# Substitutions in a nanobody directed at a DUF3168 protein

The target was a DUF3168 domain-containing protein from Hyphomicrobiales, possibly just one domain of it.

Target sequence: MSAPSHELVGLATARLRTYAPLTALIGANRVFLRVPDEERPPYVAMGEAVTRRSDVTCRRSTTVDLTVHAYSISSNSLQDVRAIADAVATALHDYPLALPTKRLVTLEHHGERVFYDVDGITGHAVVDFAAIIETP

Starting nanobody, numbered sequentially along the chain: EVQLVESGGGLVQAGGSLRLSCAASGFTLRISLPYWYRQAPGKEREWVAAIDPGGNIYYADSVKGRFTISRDNSKNTVYLQMNSLKPEDTAVYYCNVDDLEDLEYGPSYWGQGTQVTVSS

Computed backbone of the complex, before any changes:
């Protein structure tokens, strides 16, 4: 039986890979669970999924904090990577992912950070989400 | 050991139909995310269709209404029924699968591809 975080990440990946506004920005098959060696931006990489148990009186629930990373090489600004981050946030916020063995109660965008990586040229966004998942 | 084997490609006249199959071994498709992609010579690979375990189905606009993705969990196989084929559908078609039962983020599995050629 899959862990809640694995089901969430897999389905979120599928949603991002099939979301036209995002694929218009980064191209097809550019959302990765594991980034290929020497892959060039732009692309999106699925980040950490941190699970917390959340017990409520009527049902078992799990909180999963999910990050999604976006990368783009900017000529003069972070506008490209911010556009990618906005598309990622829009794609997932309140999206009703149909988890195979669990029920998604909520999936909410909580914010993002946008900055240049240590190389000074790669724009990087970290987009944060929180999900509440019930086990039947 | 994980394997994905595509089949069903070939040469067909415009307006014709083909059914592609992707047979999986070494893991269970029931808890997985299969995709179909295609790549024409000299062009970037593009996404075509996907089906998730919850029953949601996704199509690229260019194939919507003509292509149908399905799965048969008893045969561990994903299909792409392609109707009303056009010369622009000519490409190598790839099966790609994300296994949701992997406890670590691992690489997606890819088949070797099957050639579809549509002539006028």
């Amino acid at each position: 039986m899959s862990a809640p975080s694995h089901e969430l990440v897999g389905l979120a990946t599928a949603r991002l890979r099939t979301y036209a506004p995002l694929t218009a920005l980064i191209g097809a098959n550019r959302v990765f669970l594991r980034v290929p060696d020497e892959e060039r931006p732009p692309y999106v990489a699925m980040g950490e999924a941190v699970t917390r148990r959340s017990d409520v009186t009527c049902r078992r629930s799990t909180t999963v904090d999910l990050t999604v990373h976006a990368y783009s090489i900017s000529s003069n600004s972070l506008q490209d990577v911010r556009a990618i981050a906005d598309a990622v946030a829009t794609a997932l916020h309140d999206y009703p992912l149909a988890l195979p063995t669990k029920r998604l109660v909520t999936l909410e965008h909580h914010g993002e950070r946008v900055f240049y990586d240590v190389d000074g040229i790669t724009g990087h966004a970290v987009v944060d989400f929180a999900a509440i998942i019930e086990t039947p | 050991e994980v394997q994905l084997v595509e089949s069903g490609g070939g040469l067909v006249q415009a307006g014709g139909s083909l059914r592609l199959s992707c047979a999986a071994s070494g893991f269970t498709l029931r808890i997985s995310l299969p995709y179909w992609y295609r790549q024409a010579p000299g062009k970037e690979r593009e996404w075509v269709a996907a089906i998730d375990p919850g029953g949601n189905i996704y199509y690229a606009d260019s194939v919507k209404g003509r292509f149908t993705i399905s799965r048969d969990n008893s045969k561990n196989t994903v299909y792409l029924q392609m109707n009303s084929l056009k010369p622009e559908d000519t490409a190598v078609y790839y099966c790609n699968v994300d296994d949701l039962e992997d406890l670590e983020y691992g690489p997606s599995y890819w088949g070797q591809g099957t050639q579809v050629t549509v002539s006028s």

All structures and effects described here were predicted rather than measured, and real binding may differ.

## Step 1: Y105F/P107F

Relative to the starting nanobody, the first incumbent, Y105F/P107F was predicted to disfavor complex formation. In the binder's CDR3, Tyr105 had lain against target Val9 and Leu33 and hydrogen-bonded to the target's Gly47 backbone, while Pro107 grazed target Arg34. The variant could not be placed reliably, and neither substitution could be blamed individually. Both were discarded.

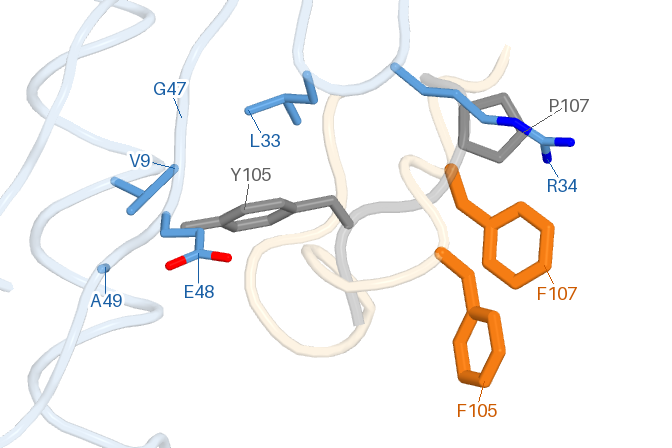
Y105F/P107F near target Val9, Leu33, Arg34 and Gly47, with old side chains gray, new ones orange and target residues blue. Dashes in these pictures mark polar contacts in a single prediction; the text follows the consensus of the predictions, so the two can differ.

## Step 2: P34T

With P34T, predicted binding improved over the incumbent. Neither residue at this CDR1 position made lasting contact with the target. Elsewhere, binder Asn56 gained packing and a hydrogen bond to the backbone at target Ala98, and binder Tyr58 reached target Arg15, although binder Trp110 left target Asn29. Removing proline's backbone constraint may have let neighboring residues settle differently. P34T was retained.

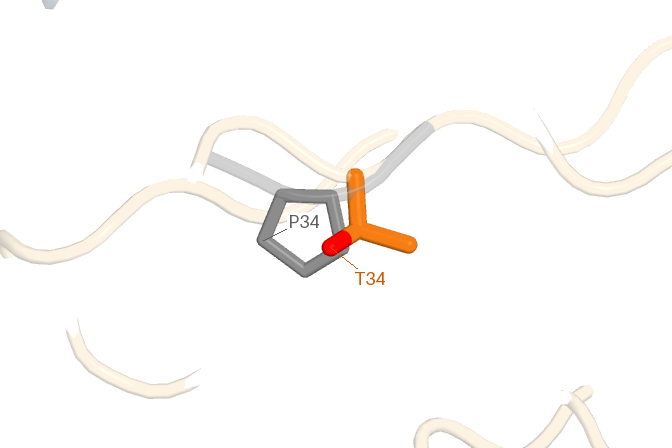
P34T, with no target residue close enough to be drawn.

## Step 3: P53L

P53L was a probable impairment to modelled binding. In CDR2, Pro53 had rested on target Pro100. Leucine kept that contact and added target Leu11, but binder Tyr58 lost target Arg15 and Tyr95. The larger side chain may have shifted the loop at its neighbor's expense, and proline stayed.

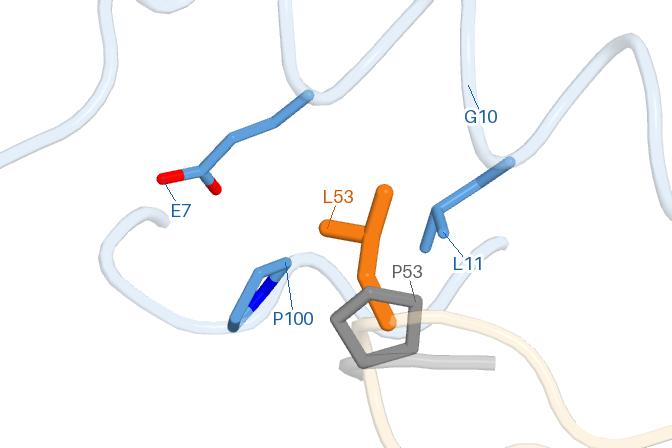
P53L beside target Glu7, Gly10, Leu11 and Pro100.

## Step 4: E101Q/G106L

Grafting E101Q/G106L onto the incumbent loosened its predicted grip on the target. Neither original CDR3 residue had engaged the target consistently, nor did Gln101, whereas Leu106 packed against target Leu33 and Arg34. That added contact did not explain the decline. Losing either a charge or a flexible glycine could have mattered, and the pair was dropped.

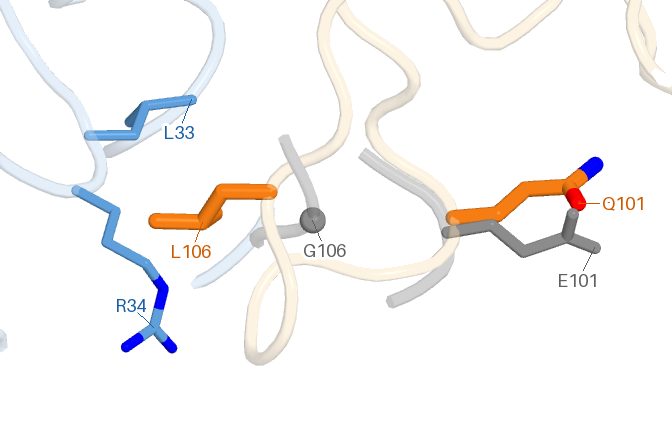
E101Q/G106L with target Leu33 and Arg34.

## Step 5: P107Y

For the P107Y variant, the interface was predicted to bind worse. Pro107 had no persistent target contact in the incumbent, yet tyrosine left the complex without a dependable structure. Proline, which restricts the backbone, may have helped to shape CDR3, and it was kept.

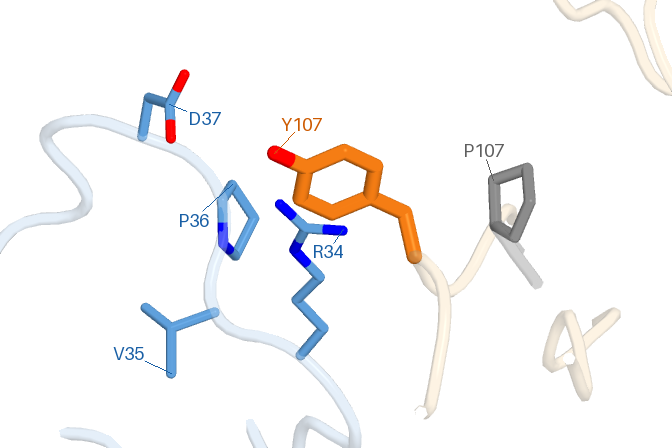
P107Y near target Arg34, Val35, Pro36 and Asp37.

## Step 6: D52S

Modelling placed D52S far below the incumbent. Asp52 in CDR2 had packed against target Leu11, and with the smaller, neutral serine no convincing binding arrangement emerged. One packing contact hardly accounted for so large an effect, so aspartate may also have supported the loop's conformation. The substitution was rejected.

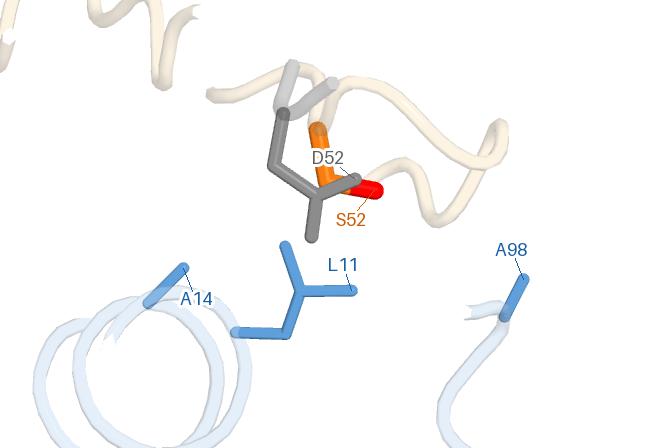
D52S near target Leu11, Ala14 and Ala98.

## Step 7: I31T/Y105F

Relative to the incumbent, I31T/Y105F was predicted to favor complex formation, and both substitutions were adopted. Position 31 in CDR1 made no steady contact before or after. Phe105 preserved tyrosine's packing on target His6, Val9 and Leu33 while giving up a hydrogen bond to the His6 backbone, and binder Tyr37 gained target Ala28.

The ring thus appeared sufficient on this largely nonpolar patch, though neither substitution could be credited alone. In hindsight, P107F became the likelier liability in step 1.

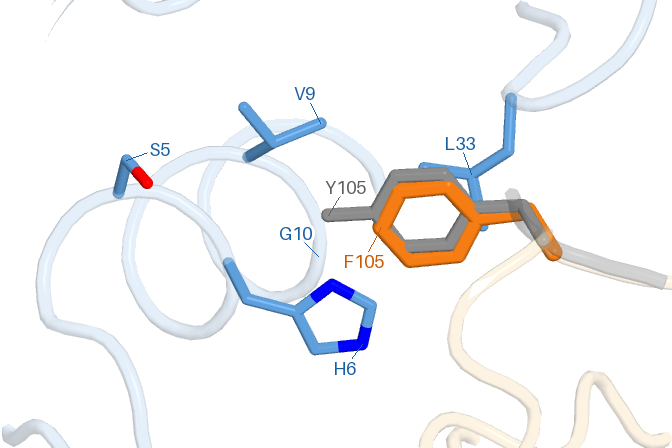
Y105F among target Ser5, His6, Val9, Gly10 and Leu33.

## Step 8: P107E

With P107E, predicted binding deteriorated sharply versus the incumbent. Pro107 again had no regular target contact to lose, but the glutamate variant yielded no trustworthy complex. Since aromatic and acidic replacements had both fared poorly, loss of the proline itself was a plausible common cause. Pro107 remained.

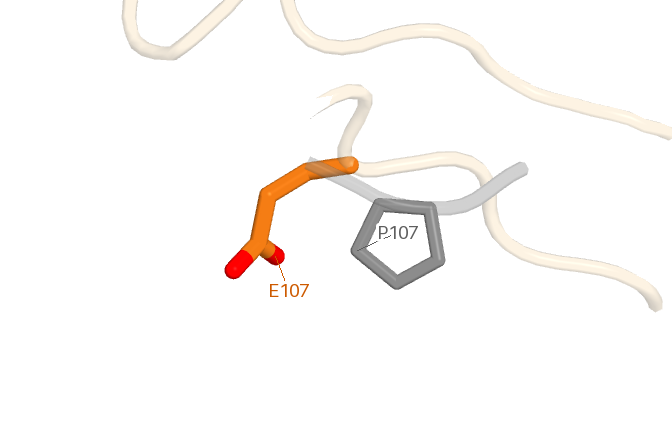
P107E, with no target residue near enough to be shown.

## Step 9: L33N

L33N was a probable large improvement in modelled binding. Binder Leu33 in CDR1 had simply rested against Gly10 in a target helix. Asparagine hydrogen-bonded to that glycine's backbone and packed on target Ala14. Binder Phe105 also reached Gly10, and binder Tyr37 gained a hydrogen bond to target Arg17 as binder Tyr35 lost one.

Glycine leaves a helix backbone unusually accessible, which probably suited a short amide better than a hydrocarbon. L33N was carried forward.

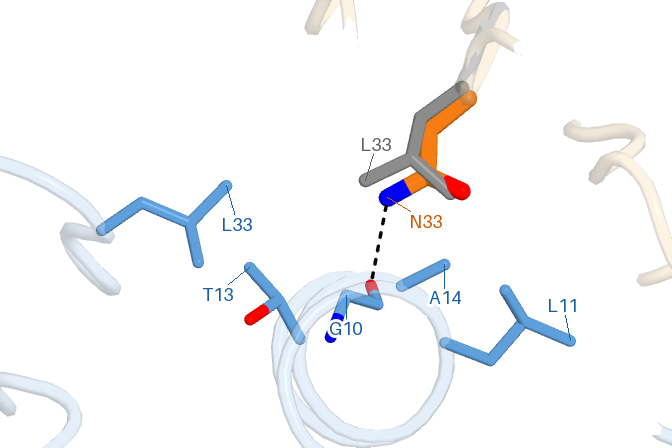
L33N facing target Gly10, Leu11, Thr13, Ala14 and Leu33.

## Step 10: N96D

Introducing N96D greatly weakened the incumbent's predicted hold on the target. At the base of CDR3, a hydrogen bond to target Arg17 became a salt bridge, while binder Phe105 lost target Gly10. Binder Asp98 already paired with Arg17, so a second carboxylate may have brought repulsion and a desolvation cost that outweighed the attraction. Asn96 was kept.

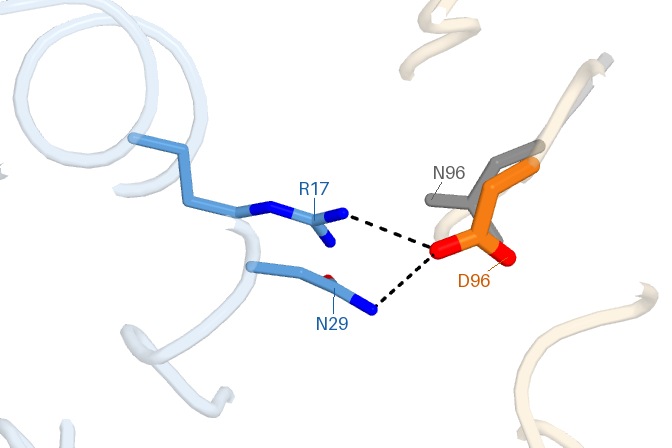
N96D beside target Arg17 and Asn29.

## Step 11: Y35P

For the Y35P variant, the computed interface bound far worse. Tyr35 in CDR1 had covered target Ala14, Arg17 and Thr18, whereas proline held on to none of them. Binder Tyr37 and Asn96 also lost their hydrogen bonds to Arg17. The ring probably helped position that arginine, and proline may additionally have distorted the binder's backbone. Tyrosine stayed.

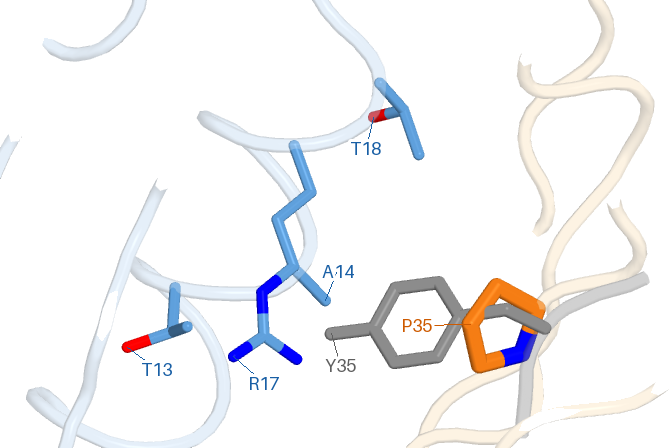
Y35P opposite target Thr13, Ala14, Arg17 and Thr18.

## Step 12: D52E

The predictions put D52E far below the incumbent. Glutamate preserved the charge of Asp52, the CDR2 residue lying against target Leu11, but its extra methylene came with no reliable placement on the target. Together with D52S, this suggested a need for aspartate's particular geometry, so Asp52 was retained.

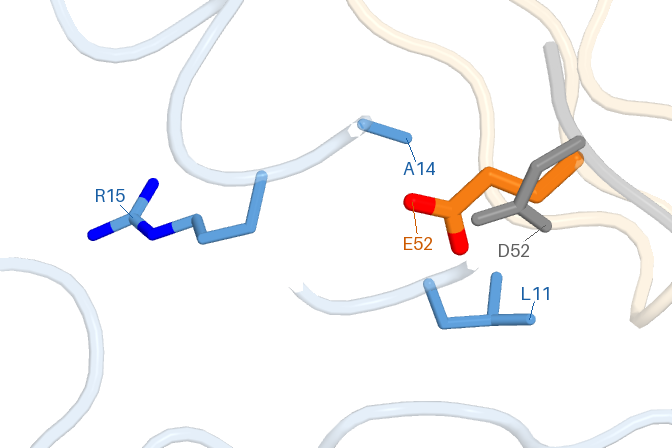
D52E near target Leu11, Ala14 and Arg15.

## Step 13: N33Q/Y35I

Relative to the incumbent, N33Q/Y35I was predicted to disfavor complex formation strongly. It lengthened the amide bonded to the target's Gly10 backbone and removed the ring spanning target Ala14, Arg17 and Thr18. No credible complex resulted. Either CDR1 substitution could have spoiled the fit against the helix, and neither was kept.

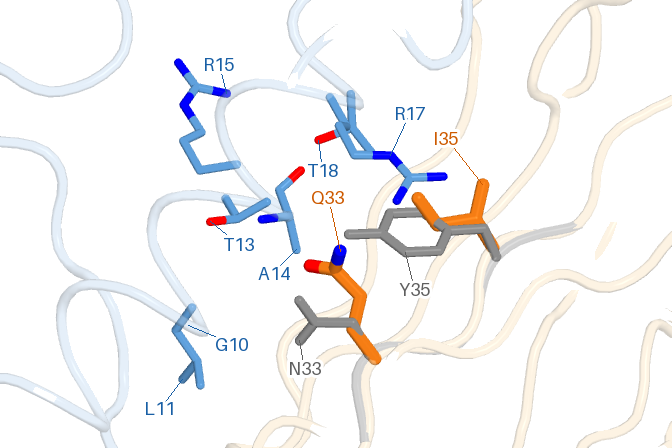
N33Q/Y35I laid onto the earlier design's pose, near target Gly10, Ala14, Arg17 and Thr18.

## Step 14: N33T

With N33T, expected binding fell far short of the incumbent's. Threonine lacked asparagine's hydrogen bond to target Gly10 and only brushed target Ala14. Binder Tyr35 regained its hydrogen bond to target Arg17, but binder Tyr37 and Asn96 lost theirs, and binder Asp98 left target Leu33. Polarity alone was apparently insufficient without the amide's reach and shape, and Asn33 stayed.

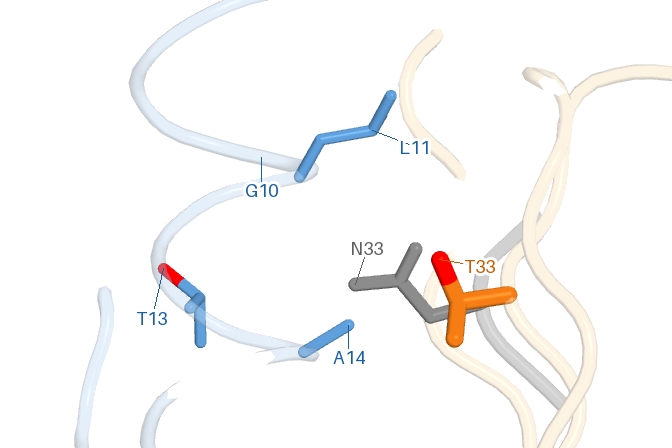
N33T facing target Gly10, Leu11, Thr13 and Ala14.

## Step 15: G54V

G54V was a probable severe impairment to modelled binding. Gly54 in CDR2 had skimmed target Leu11, Ala98, Leu99 and Pro100, and valine packed against the last three. However, binder Asn56 lost both its hydrogen bond and its packing at Ala98, and binder Tyr35 lost target Thr18. The branched side chain may have pushed the loop away or strained its turn, and it was rejected.

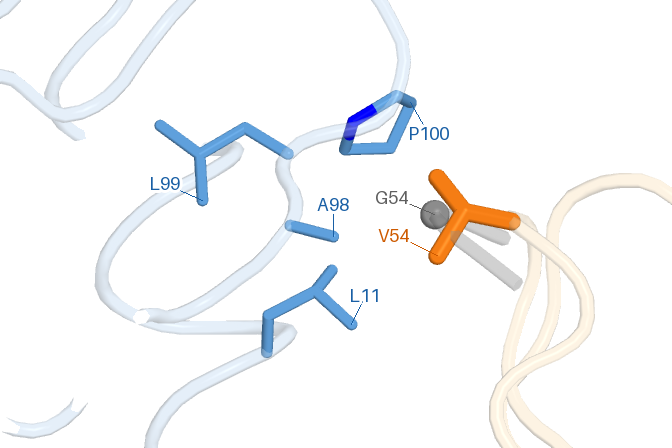
G54V against target Leu11, Ala98, Leu99 and Pro100.

## The final design and the target's preferences

The best design was the incumbent from step 9, carrying I31T/L33N/P34T/Y105F. It had a confidently modelled interface and was predicted to bind far better than the starting nanobody.

Final sequence: EVQLVESGGGLVQAGGSLRLSCAASGFTLRTSNTYWYRQAPGKEREWVAAIDPGGNIYYADSVKGRFTISRDNSKNTVYLQMNSLKPEDTAVYYCNVDDLEDLEFGPSYWGQGTQVTVSS

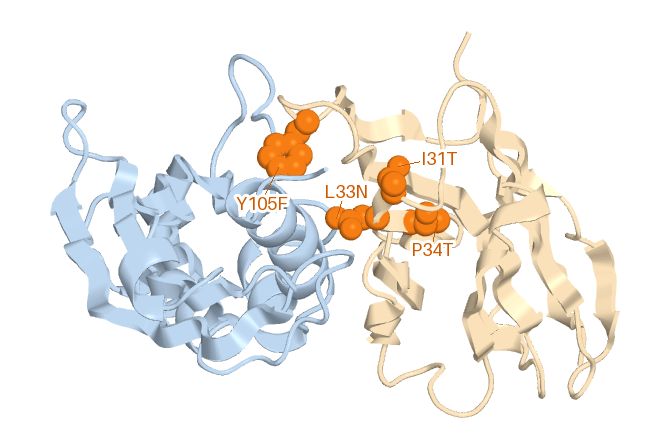
The final complex, with the target pale blue, the binder pale orange and side chains differing from the start as orange spheres.

Along the target helix, the predictions favored a short amide at binder position 33 to bond with the Gly10 backbone, and tyrosine at 35 to cover Ala14, Arg17 and Thr18. Target Arg17 was best served by one acidic partner, binder Asp98, alongside neutral hydrogen bonds from binder Tyr37 and Asn96. An aromatic ring at binder position 105 covered target His6, Val9, Gly10 and Leu33 without needing a hydroxyl.

Near target Leu11 and the Ala98–Pro100 loop, the predictions favored a compact CDR2 with Asp52, Pro53 and Gly54, leaving binder Asn56 and Tyr58 in contact with the target. Away from direct contact, they preferred threonine at binder position 34 and proline at 107. They argued against added bulk at binder positions 53 and 54, a second acid at 96, and replacement of Asn33, Tyr35 or Asp52. A new contact was no guarantee of better predicted binding, especially when neighboring residues lost theirs.